The target was a metallopeptidase family protein from Clostridiaceae bacterium.

Target sequence: MSFPDYETIQEWLGEELEALPEAFFEGLNLGVVLMETIQYHEKSRPESPLFILGQYQRSGIGAQIVIYYGSFRAAYRGYSEERIREELRGTLRHEFRHHMEIRSGFRDLEEEDAYYLAKYEERFREHE

Starting antibody Fv, numbered sequentially along each chain: VH: EVQLLESGGGLVQPGGSLRLSCAASGFSINNYNMNWVRQAPGKGLEWVSSIPAVGTKTYYADSVKGRFTISRDNSKNTLYLQMNSLRAEDTAVYYCAGVDIDEEEWVWGQGTTVTVSS VL: DIQMTQSPSSLSASVGDRVTITCRSSQRISEYINWYQQKPGKAPKLLIFVADHLQSGVPSRFRGSGSETDFTLTISGLQPEDSATYYCQQQYRLPWTFGGGTKVEIK

The two are predicted to dock like this:
């Protein structure tokens, strides 16, 4: 019935970040944050909630990874600490994969890049 | 309104210590990487230190590594720079800087002056 | 560390001129460069971020361009209030490093 408090999840997230190669953080000028809020997927339904656990965000000022504490608490209340840490690591890895793909794509934008961008965008449509 | 306000500067002798504060209002520093940047008289800008929003690792320019410590107190919404073993070359205006994501804006304080002199 | 080489170190131009300032990084930094304006006795003011994005409230005569290693700040139609020192800064990898600055003076 319990779930670790915000400060505990923040500590675990920090440990996972410090374990990553420094090269992963290149171009991630806004860093990684842990937000207290619950973030619902657009297709979420009241009777069967679907949570967004993490999000890779690009804005005009840079790139950031957001992890939602509220969503983790809602999704994993009652799970073991080991399992929660595993899910946190998996979520973080997923968002860094987005970052690495976007960063790499800027270097390859030419005629061939239009094809790869279309395939890239198609992947996001499949998740909606 | 988003603001950063530095304080704690002053005149200090070489080898002395000072603690700078940067009080934030209008946003929470918990969600942002925070930075100290300094500018010596008549010189350009030099990054000094950064503290990430998440994690315990802090970062320092080689010129201050081992002497300066960046920290924050999220409950007071305040960033700190503890400066020890101060040297004449540490004389500068010290700015804190961060990002207001909601306004898509980099936020700088007005600076606080540190003078290290005998 | 990523070194930012900024040129020229100073320039003098007339109102209405097009002014170009360049910044070159010692390695590829994608588009993660900012441009700042600083007037004497004041904190730096962000003009351009992520190479070519204009900060809110900054006049459209300011324009950033470039990618990877070569970046440019252009002021089209120089105004008297543009007299200042301009700095580039990379935000690709710590430590965040600044160019040496370009002092722009009005003739």
């Amino acid at each position: 019935m319990s779930f670790p408090d915000y400060e505990t999840i923040q500590e675990w997230l920090g440990e996972e970040l410090e374990a990553l190669p420094e090269a992963f953080f290149e171009g991630l000028n806004l860093g990684v944050v842990l937000m207290e809020t619950i973030q619902y997927h657009e297709k979420s339904r009241p009777e069967s909630p679907l949570f967004i656990l993490g999000q890779y965000q690009r804005s005009g000022i840079g790139a950031q990874i957001v992890i939602y504490y509220g969503s983790f608490r809602a999704a994993y209340r009652g799970y073991s600490e080991e399992r929660i840490r595993e899910e946190l690591r998996g979520t973080l890895r997923h968002e860094f994969r987005h970052h690495m793909e976007i960063r790499s794509g800027f270097r390859d934008l030419e005629e061939e890049d239009a094809y790869y961008l279309a395939k890239y965008e198609e992947r996001f449509r499949e998740h909606e | 309104e988003v603001q950063l306000l530095e304080s704690g500067g002053g005149l200090v002798q070489p080898g002395g210590s000072l603690r700078l504060s940067c009080a934030a209002s209008g946003f929470s520093i918990n969600n942002y990487n925070m930075n100290w940047v300094r500018q010596a008289p008549g010189k350009g800008l030099e990054w000094v230190s950064s503290i990430p929003a998440v994690g315990t690792k802090t970062y320092y320019a080689d010129s201050v590594k081992g002497r300066f410590t960046i920290s924050r107190d999220n409950s007071k919404n305040t960033l700190y720079l503890q400066m020890n073993s101060l040297r004449a070359e540490d004389t500068a205006v010290y700015y804190c800087a961060g990002v207001d994501i909601d306004e898509e804006e980099w936020v700088w304080g007005q600076g606080t002056t540190v003078t290290v002199s005998s | 560390d990523i070194q930012m080489t900024q040129s020229p170190s100073s320039l003098s131009a007339s109102v209405g001129d097009r002014v170009t300032i360049t910044c070159r990084s010692s390695q590829r930094i994608s588009e993660y460069i900012n441009w700042y304006q600083q007037k004497p006795g004041k904190a730096p003011k962000l003009l351009i971020f992520v190479a070519d994005h204009l900060q809110s409230g900054v006049p459209s005569r300011f324009r950033g361009s470039g990618s990877e290693t070569d970046f440019t700040l252009t002021i089209s139609g120089l105004q008297p209030e543009d007299s200042a020192t301009y700095y580039c800064q990379q935000q690709y990898r710590l430590p965040w490093t600044f160019g040496g600055g370009t002092k722009v003076e009005i003739k």

All structures and binding outcomes described here were predicted by computation, and none was measured.

When VL F49Q was modeled, the complex with the target was strongly destabilized. VL Phe49, although a framework residue, had rested against target Gly60 and Ile61 in the starting design. With glutamine there, no reliable binding pose emerged. Glycine and isoleucine offer no polar side-chain partners, so the likely cause was the exchange of a flat, hydrophobic ring for a flexible amide. The starting design remained the current lead.

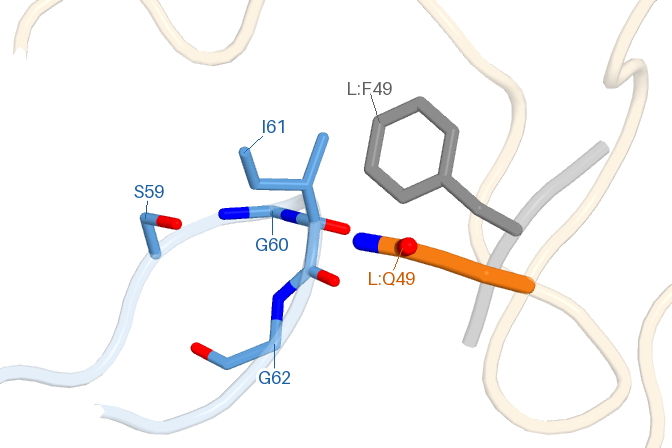
VL F49Q is laid onto the earlier pose beside target Gly60 and Ile61, with the old side chain gray, the new one orange and the target's residues blue. Throughout, dashed lines are the polar contacts of just the one model drawn; a bond that most other predictions lack is treated as absent in the text.

In the VH T56S variant, predicted recognition of the target was intact. VH Thr56, in CDR-H2, had hydrogen-bonded to target Glu18 through both its backbone and its hydroxyl, and serine kept both bonds, suggesting that the methyl group mattered little. Elsewhere, VH Glu104 gained contact with target Ile61, while VH Asn30 lost its hydrogen bond to target Tyr6. The edit was not kept.

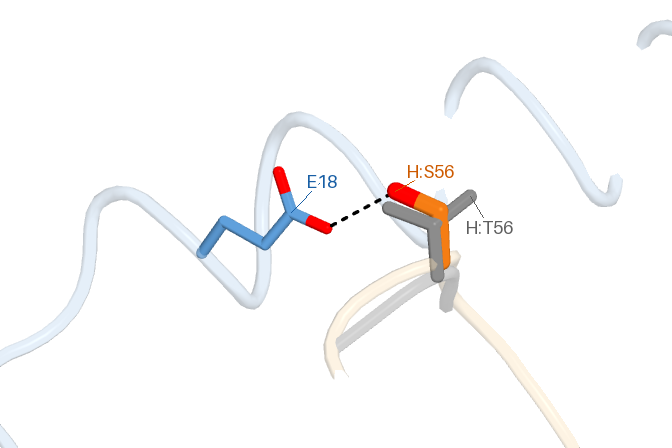
VH T56S is shown with target Glu18.

The computed binding call for VL F49N was a large loss. Asparagine replaced the ring that had covered target Gly60 and Ile61, and the Fv could not be placed on the target with confidence. Two amides of different length had now fared alike, which pointed to a need for hydrophobic surface at this position. The current lead kept its phenylalanine.

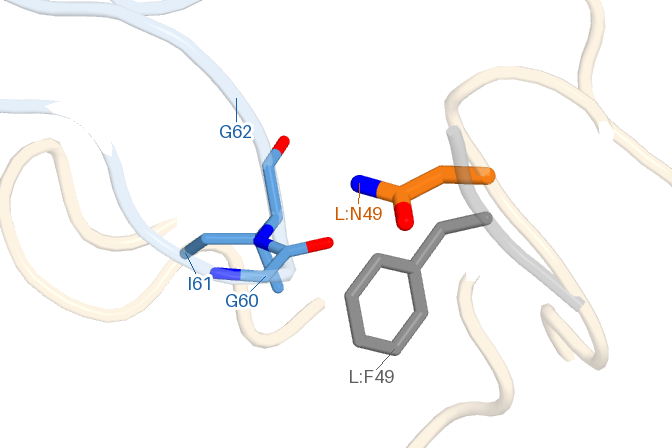
VL F49N is overlaid on the earlier pose near target Gly60, Ile61 and Gly62.

For VH N30L/VL R28L, the predicted binding verdict was strongly unfavorable. VH Asn30, in CDR-H1, had hydrogen-bonded to target Tyr6 and Gln10, whereas VL Arg28, in CDR-L1, had made no consistent contact. The variant gave no dependable pose. A leucine side chain cannot form those bonds, making the VH edit the more obvious suspect, but neither edit was tested alone. Both were dropped.

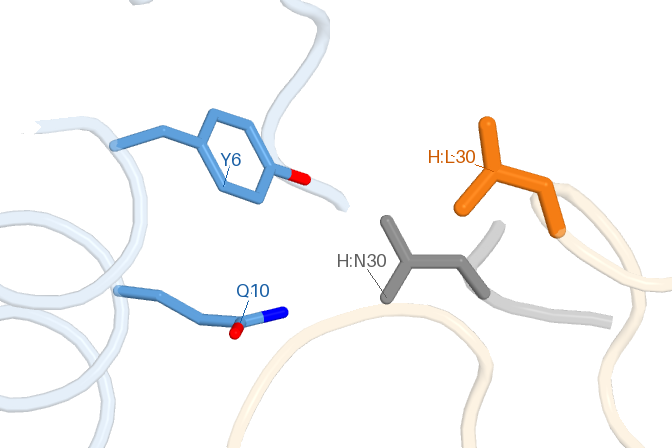
VH N30L is superimposed on the earlier pose with target Tyr6 and Gln10.

Modeling VL V50H left the complex greatly destabilized. VL Val50, in CDR-L2, had made hydrophobic contact with target Ile61, right beside VL Phe49. Histidine is larger and more polar and may have fitted poorly against that target loop, though there was no trustworthy pose in which to check. Valine was retained.

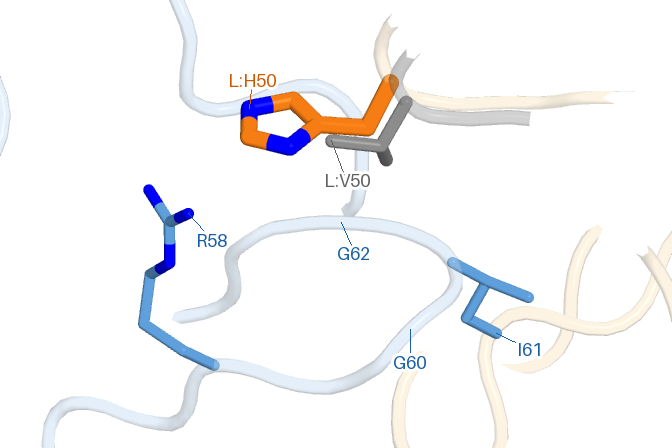
VL V50H is laid onto the earlier pose among target Arg58, Gly60, Ile61 and Gly62.

In the VL R93Y variant, recognition of the target was predicted to be much poorer. VL Arg93, in CDR-L3, had lain against target Glu26 and formed a salt bridge with it. Tyrosine supplied bulk without positive charge, and the complex no longer settled into a credible arrangement. The result suggested that the charge pair was important, and the edit was discarded.

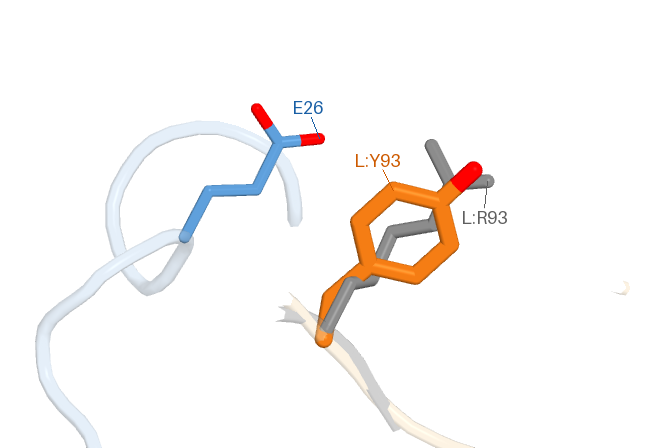
VL R93Y is overlaid on the earlier pose next to target Glu26.

The predicted binding call for VL H53N was a gain. VL His53, in CDR-L2, had only grazed target Gly60, while asparagine sat against that residue and hydrogen-bonded to its backbone. A compact amide plausibly suited a glycine, whose backbone is unusually accessible. VL Val50 also gained contact with target Gly60, and VH Glu104 with target Ile61. This variant became the current lead.

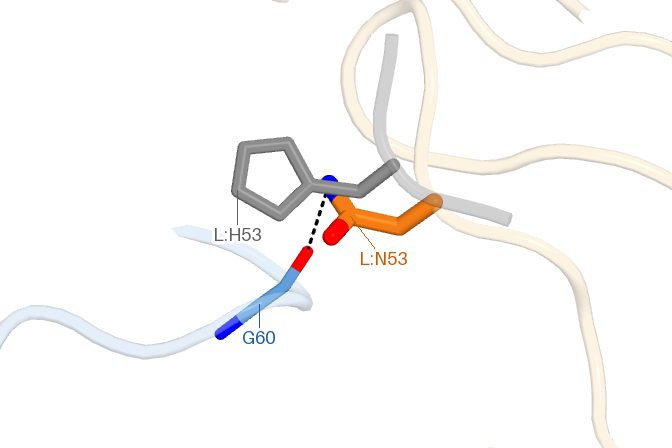
VL H53N is shown with target Gly60.

For VH G55S/VL Y32K, the computed verdict on binding was heavily unfavorable. VH Gly55, in CDR-H2, had only brushed target Gly14 and Glu18. VL Tyr32, in CDR-L1, had done more, lying against target Gly27 and Asn29 and hydrogen-bonding to the backbone of the former. No convincing pose remained. Losing the tyrosine's ring and hydroxyl seemed the likelier cause, although the serine could not be cleared. Neither edit was carried forward.

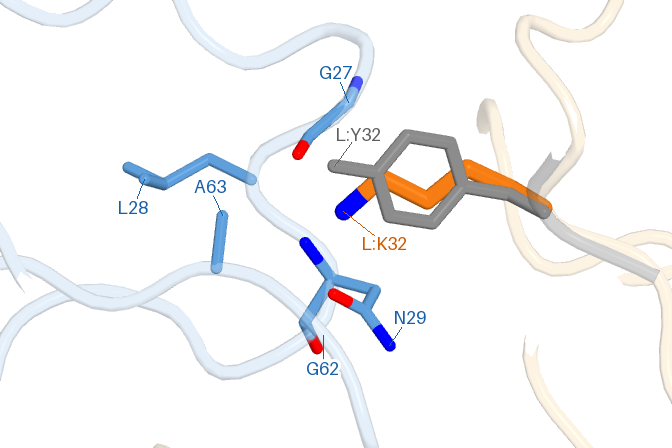
VL Y32K is superimposed on the earlier pose near target Gly27, Asn29, Gly62 and Ala63.

When VH G55K/VL Y92F was modeled, the stability of the complex was essentially unaffected. In CDR-L3, VL Phe92 preserved the tyrosine's contacts with target Glu26 and Gly27, including the backbone-to-backbone hydrogen bond to the glycine, so the hydroxyl appeared dispensable. VH Lys55 merely skimmed target Gln10 and Gly14.

The neighboring CDR-H2 contacts did shift. VH Ala53 lost its hydrogen bond to target Gln10, VH Thr56 traded both bonds to target Glu18 for packing against target Leu17 and Glu18, and VH Val54 reached target Val32. The added packing may have offset the lost bonds. The current lead was unchanged.

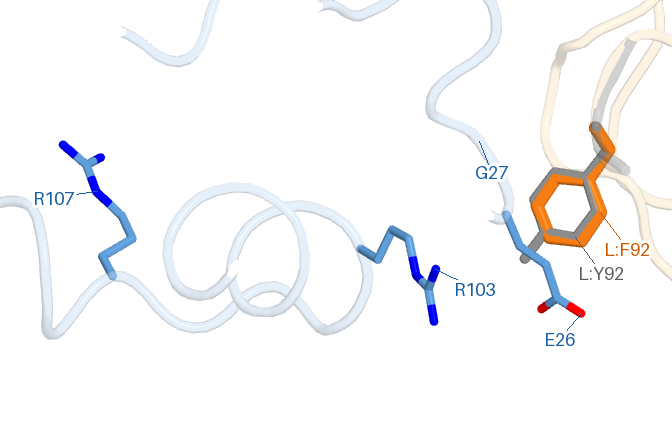
VL Y92F is shown with target Glu26, Gly27, Arg103 and Arg107.

In the VH I101V variant, modeled recognition of the target was about the same. VH Ile101, in CDR-H3, had leaned on target Gln64, and the shorter valine met target Ile61 instead. The position seemed able to switch partners at little cost, and the edit was not adopted.

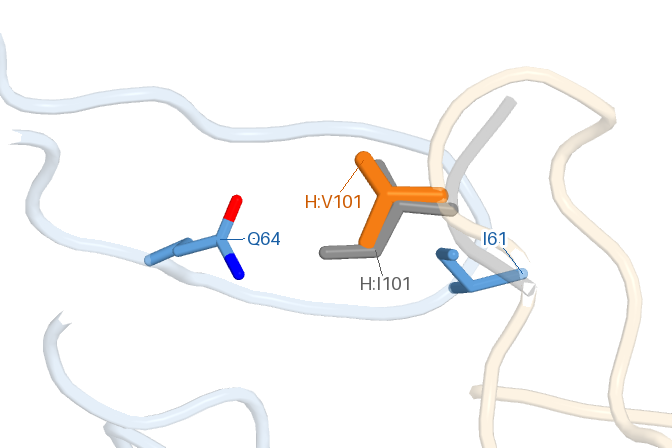
VH I101V is shown with target Ile61 and Gln64.

The binding call for VH V54R/VL Y92P was a large predicted loss. VH Val54, in CDR-H2, had nestled against target Gln10, Leu13, Leu17 and Val33, a mostly hydrophobic patch where a helix meets a strand. A long, charged arginine would probably be hard to accommodate there. Proline at VL position 92 removed both the aromatic ring and the backbone NH, and could have disturbed the pairing with target Gly27. Either edit might explain why no reliable pose was found, and both were set aside.

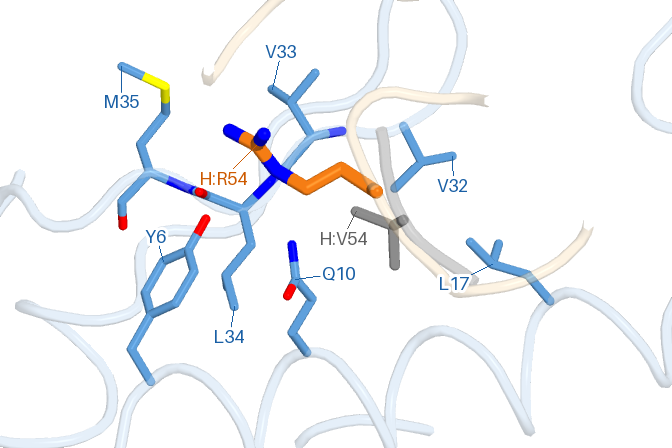
VH V54R is laid onto the earlier pose near target Gln10, Leu17, Val32 and Val33.

For VH A53L, the modeled binding verdict was unfavorable. The backbone of VH Ala53 had hydrogen-bonded to target Gln10. Leucine reached target Val33 but gave up that bond, and VL Asn53 also stopped packing against target Gly60. The extra bulk may have nudged the Fv out of position, costing more than the new hydrophobic contact returned. Alanine stayed.

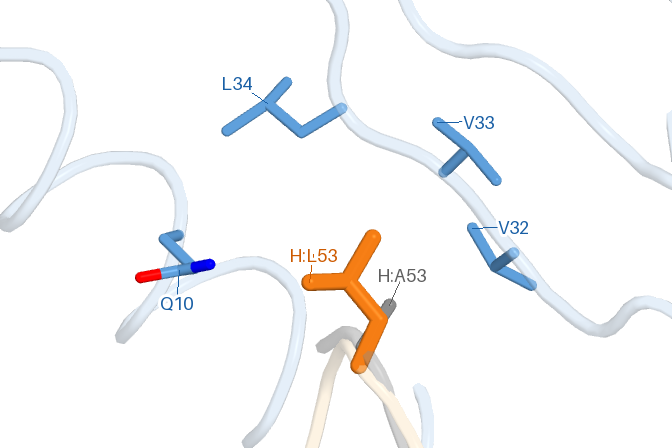
VH A53L is shown with target Gln10, Val32, Val33 and Leu34.

When VH V99I/VL W96V was modeled, the complex was severely destabilized. VH Val99, in CDR-H3, had pressed against target Leu30, and VL Trp96, in CDR-L3, had lightly touched target Asn29. The variant's pose was too uncertain to interpret. Isoleucine may have crowded the target leucine, or removing the large tryptophan may have left the binding loops less well supported. The two effects could not be separated, and the pair was dropped.

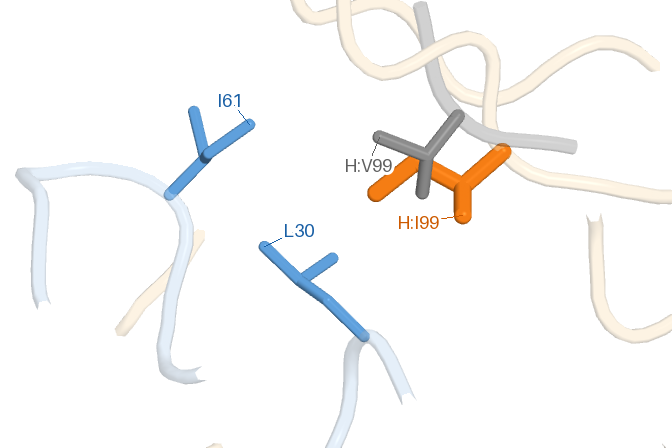
VH V99I is shown with target Leu30 and Ile61.

In the VH I101L/VL V50P variant, recognition was predicted to be intact. VH Leu101 contacted target Ile61 in place of Gln64, while VL Pro50 kept only a glancing contact with target Gly60, where valine had covered both Gly60 and Ile61. Around them, VH Val99 gained contact with target Ile61, VL Phe49 shifted from target Gly60 to Gly62, and VL Gln55 bonded to the backbone of target Gly60 as VL Asn53 lost its packing there.

These exchanges apparently balanced out. Set beside the histidine result, they suggested that VL position 50 could tolerate reduced contact if it stayed compact and nonpolar, at least with this partner edit. Neither edit was kept.

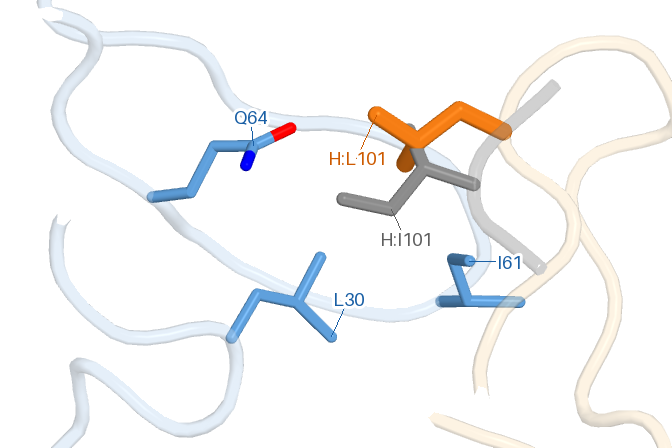
VH I101L is shown with target Leu30, Ile61 and Gln64.

The computed binding call for VH N30K/N33P was a gain. In the current lead, both CDR-H1 asparagines had been marginal, with VH Asn30 now only grazing target Tyr6 and Gln10, and VH Asn33 skimming target Asn29, Leu30 and Gly31. VH Lys30 lay against target Tyr6 and formed a salt bridge with target Glu36, a natural use of lysine's long hydrocarbon chain and charged tip. VH Pro33 set its nonpolar ring against target Leu30.

VL Trp96 also closed in on target Asn29, although three packing contacts were lost: VH Val99 with target Leu30, VH Glu104 with target Ile61, and VL Asn53 with target Gly60. Each edit turned a faint contact into a definite one, so neither could take sole credit. Both joined VL H53N in the current lead.

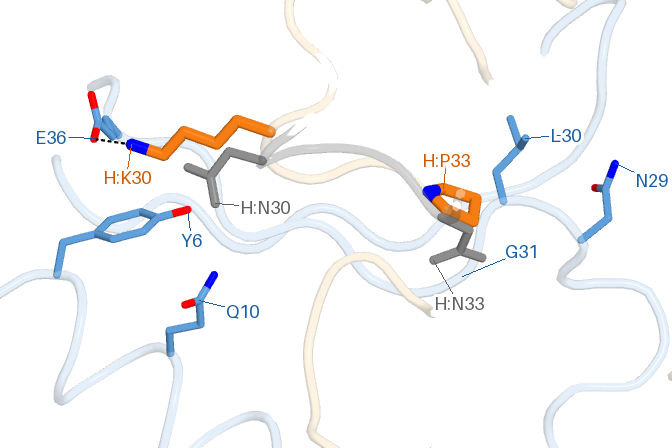
VH N30K/N33P is shown with target Tyr6, Gln10, Asn29, Leu30 and Glu36.

For VH N31H/VL R93K, the predicted binding verdict was favorable. VH Asn31, in CDR-H1, had hydrogen-bonded to target Tyr6. Histidine instead rested on target Met35 and hydrogen-bonded to target Glu36, its ring offering both a packing surface and polar nitrogens. VL Lys93 preserved the arginine's packing and salt bridge with target Glu26, consistent with a need for the charge that tyrosine had lacked. VL Tyr32 also gained contact with target Gly62. The histidine made the more visible change, but its contribution was not isolated. The variant became the current lead.

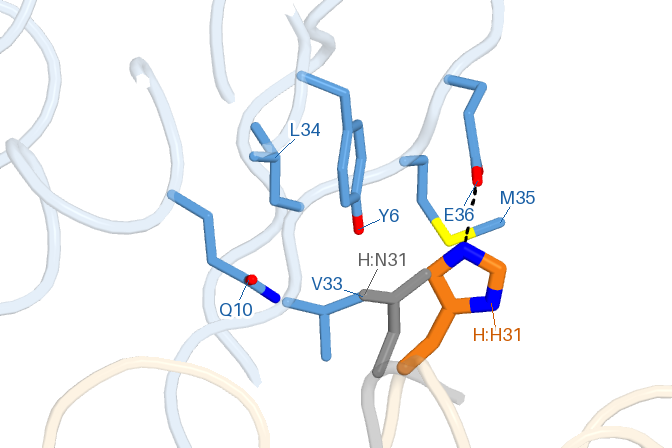
VH N31H is shown with target Tyr6, Val33, Met35 and Glu36.

Modeling VH T56S/VL W96Y left the complex about as stable as before. VH Ser56 again kept both hydrogen bonds to target Glu18, while VL Tyr96 touched target Asn29 more lightly than tryptophan had. VH His31 picked up contact with target Val33 and a backbone hydrogen bond to target Gln64, VH Tyr32 moved its packing from target Val33 to Gln64, and VL Tyr32 lost contact with target Gly62. The gains and losses appeared to cancel, and the edits were not taken up.

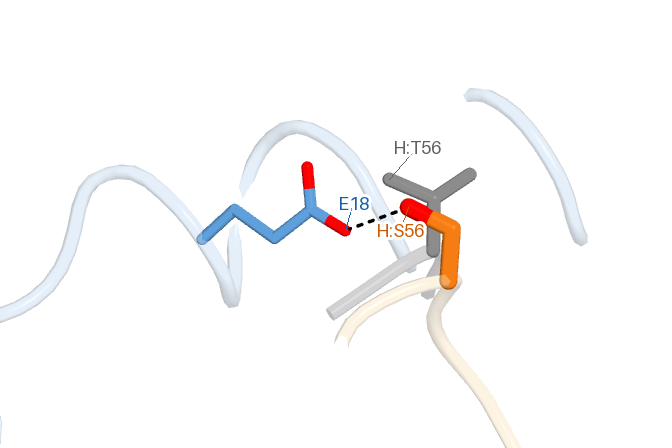
VH T56S is shown beside target Glu18.

The best design overall therefore carried VH N30K/N31H/N33P and VL H53N/R93K. It was predicted to bind far better than the starting Fv, and its interface was modeled with confidence.

Final design: VH: EVQLLESGGGLVQPGGSLRLSCAASGFSIKHYPMNWVRQAPGKGLEWVSSIPAVGTKTYYADSVKGRFTISRDNSKNTLYLQMNSLRAEDTAVYYCAGVDIDEEEWVWGQGTTVTVSS VL: DIQMTQSPSSLSASVGDRVTITCRSSQRISEYINWYQQKPGKAPKLLIFVADNLQSGVPSRFRGSGSETDFTLTISGLQPEDSATYYCQQQYKLPWTFGGGTKVEIK

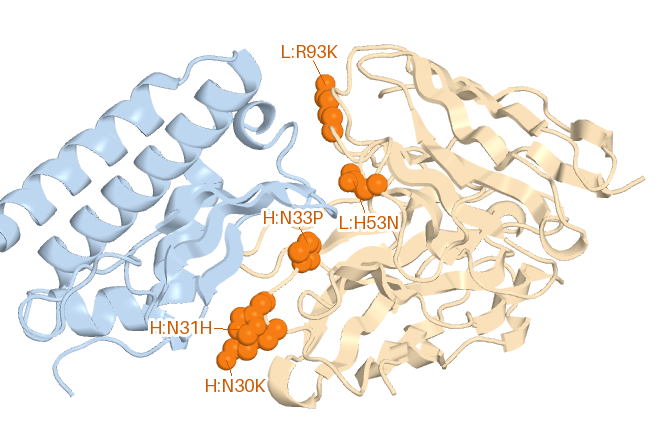
The whole final complex is shown with the target in pale blue, the binder in pale orange and the side chains that differ from the start as orange spheres.

Taken together, the predictions favored hydrophobic cover for the target loop at Gly60 and Ile61, with phenylalanine at VL 49, a compact nonpolar residue at VL 50 and an aliphatic residue at VH 101. Asparagine was preferred to histidine nearby at VL 53. Along the target stretch from Glu26 to Leu30, they favored a positive charge at VL 93 and aromatic rings at VL 32, 92 and 96, though the evidence for those rings came from paired edits. VL Gln91 supplied a hydrogen bond to target Asn29, and VH Pro33 and Trp106 covered target Leu30.

Around target Tyr6, Met35 and Glu36, the favored side chains combined packing with a polar interaction, as VH Lys30 and His31 did. Against the target helix from Gln10 to Glu18, the predictions supported a small residue at VH 53, a hydrophobic valine at VH 54 and either threonine or serine at VH 56, with VH Lys57 pairing with target Glu22 just beyond.

The clearest things to avoid, each predicted to weaken binding on its own, were amides at VL 49, histidine at VL 50, an uncharged tyrosine at VL 93 and the bulk of leucine at VH 53. The predicted gains came where light or peripheral contacts grew into fuller ones while the aromatic contacts and the salt bridge to target Glu26 were preserved.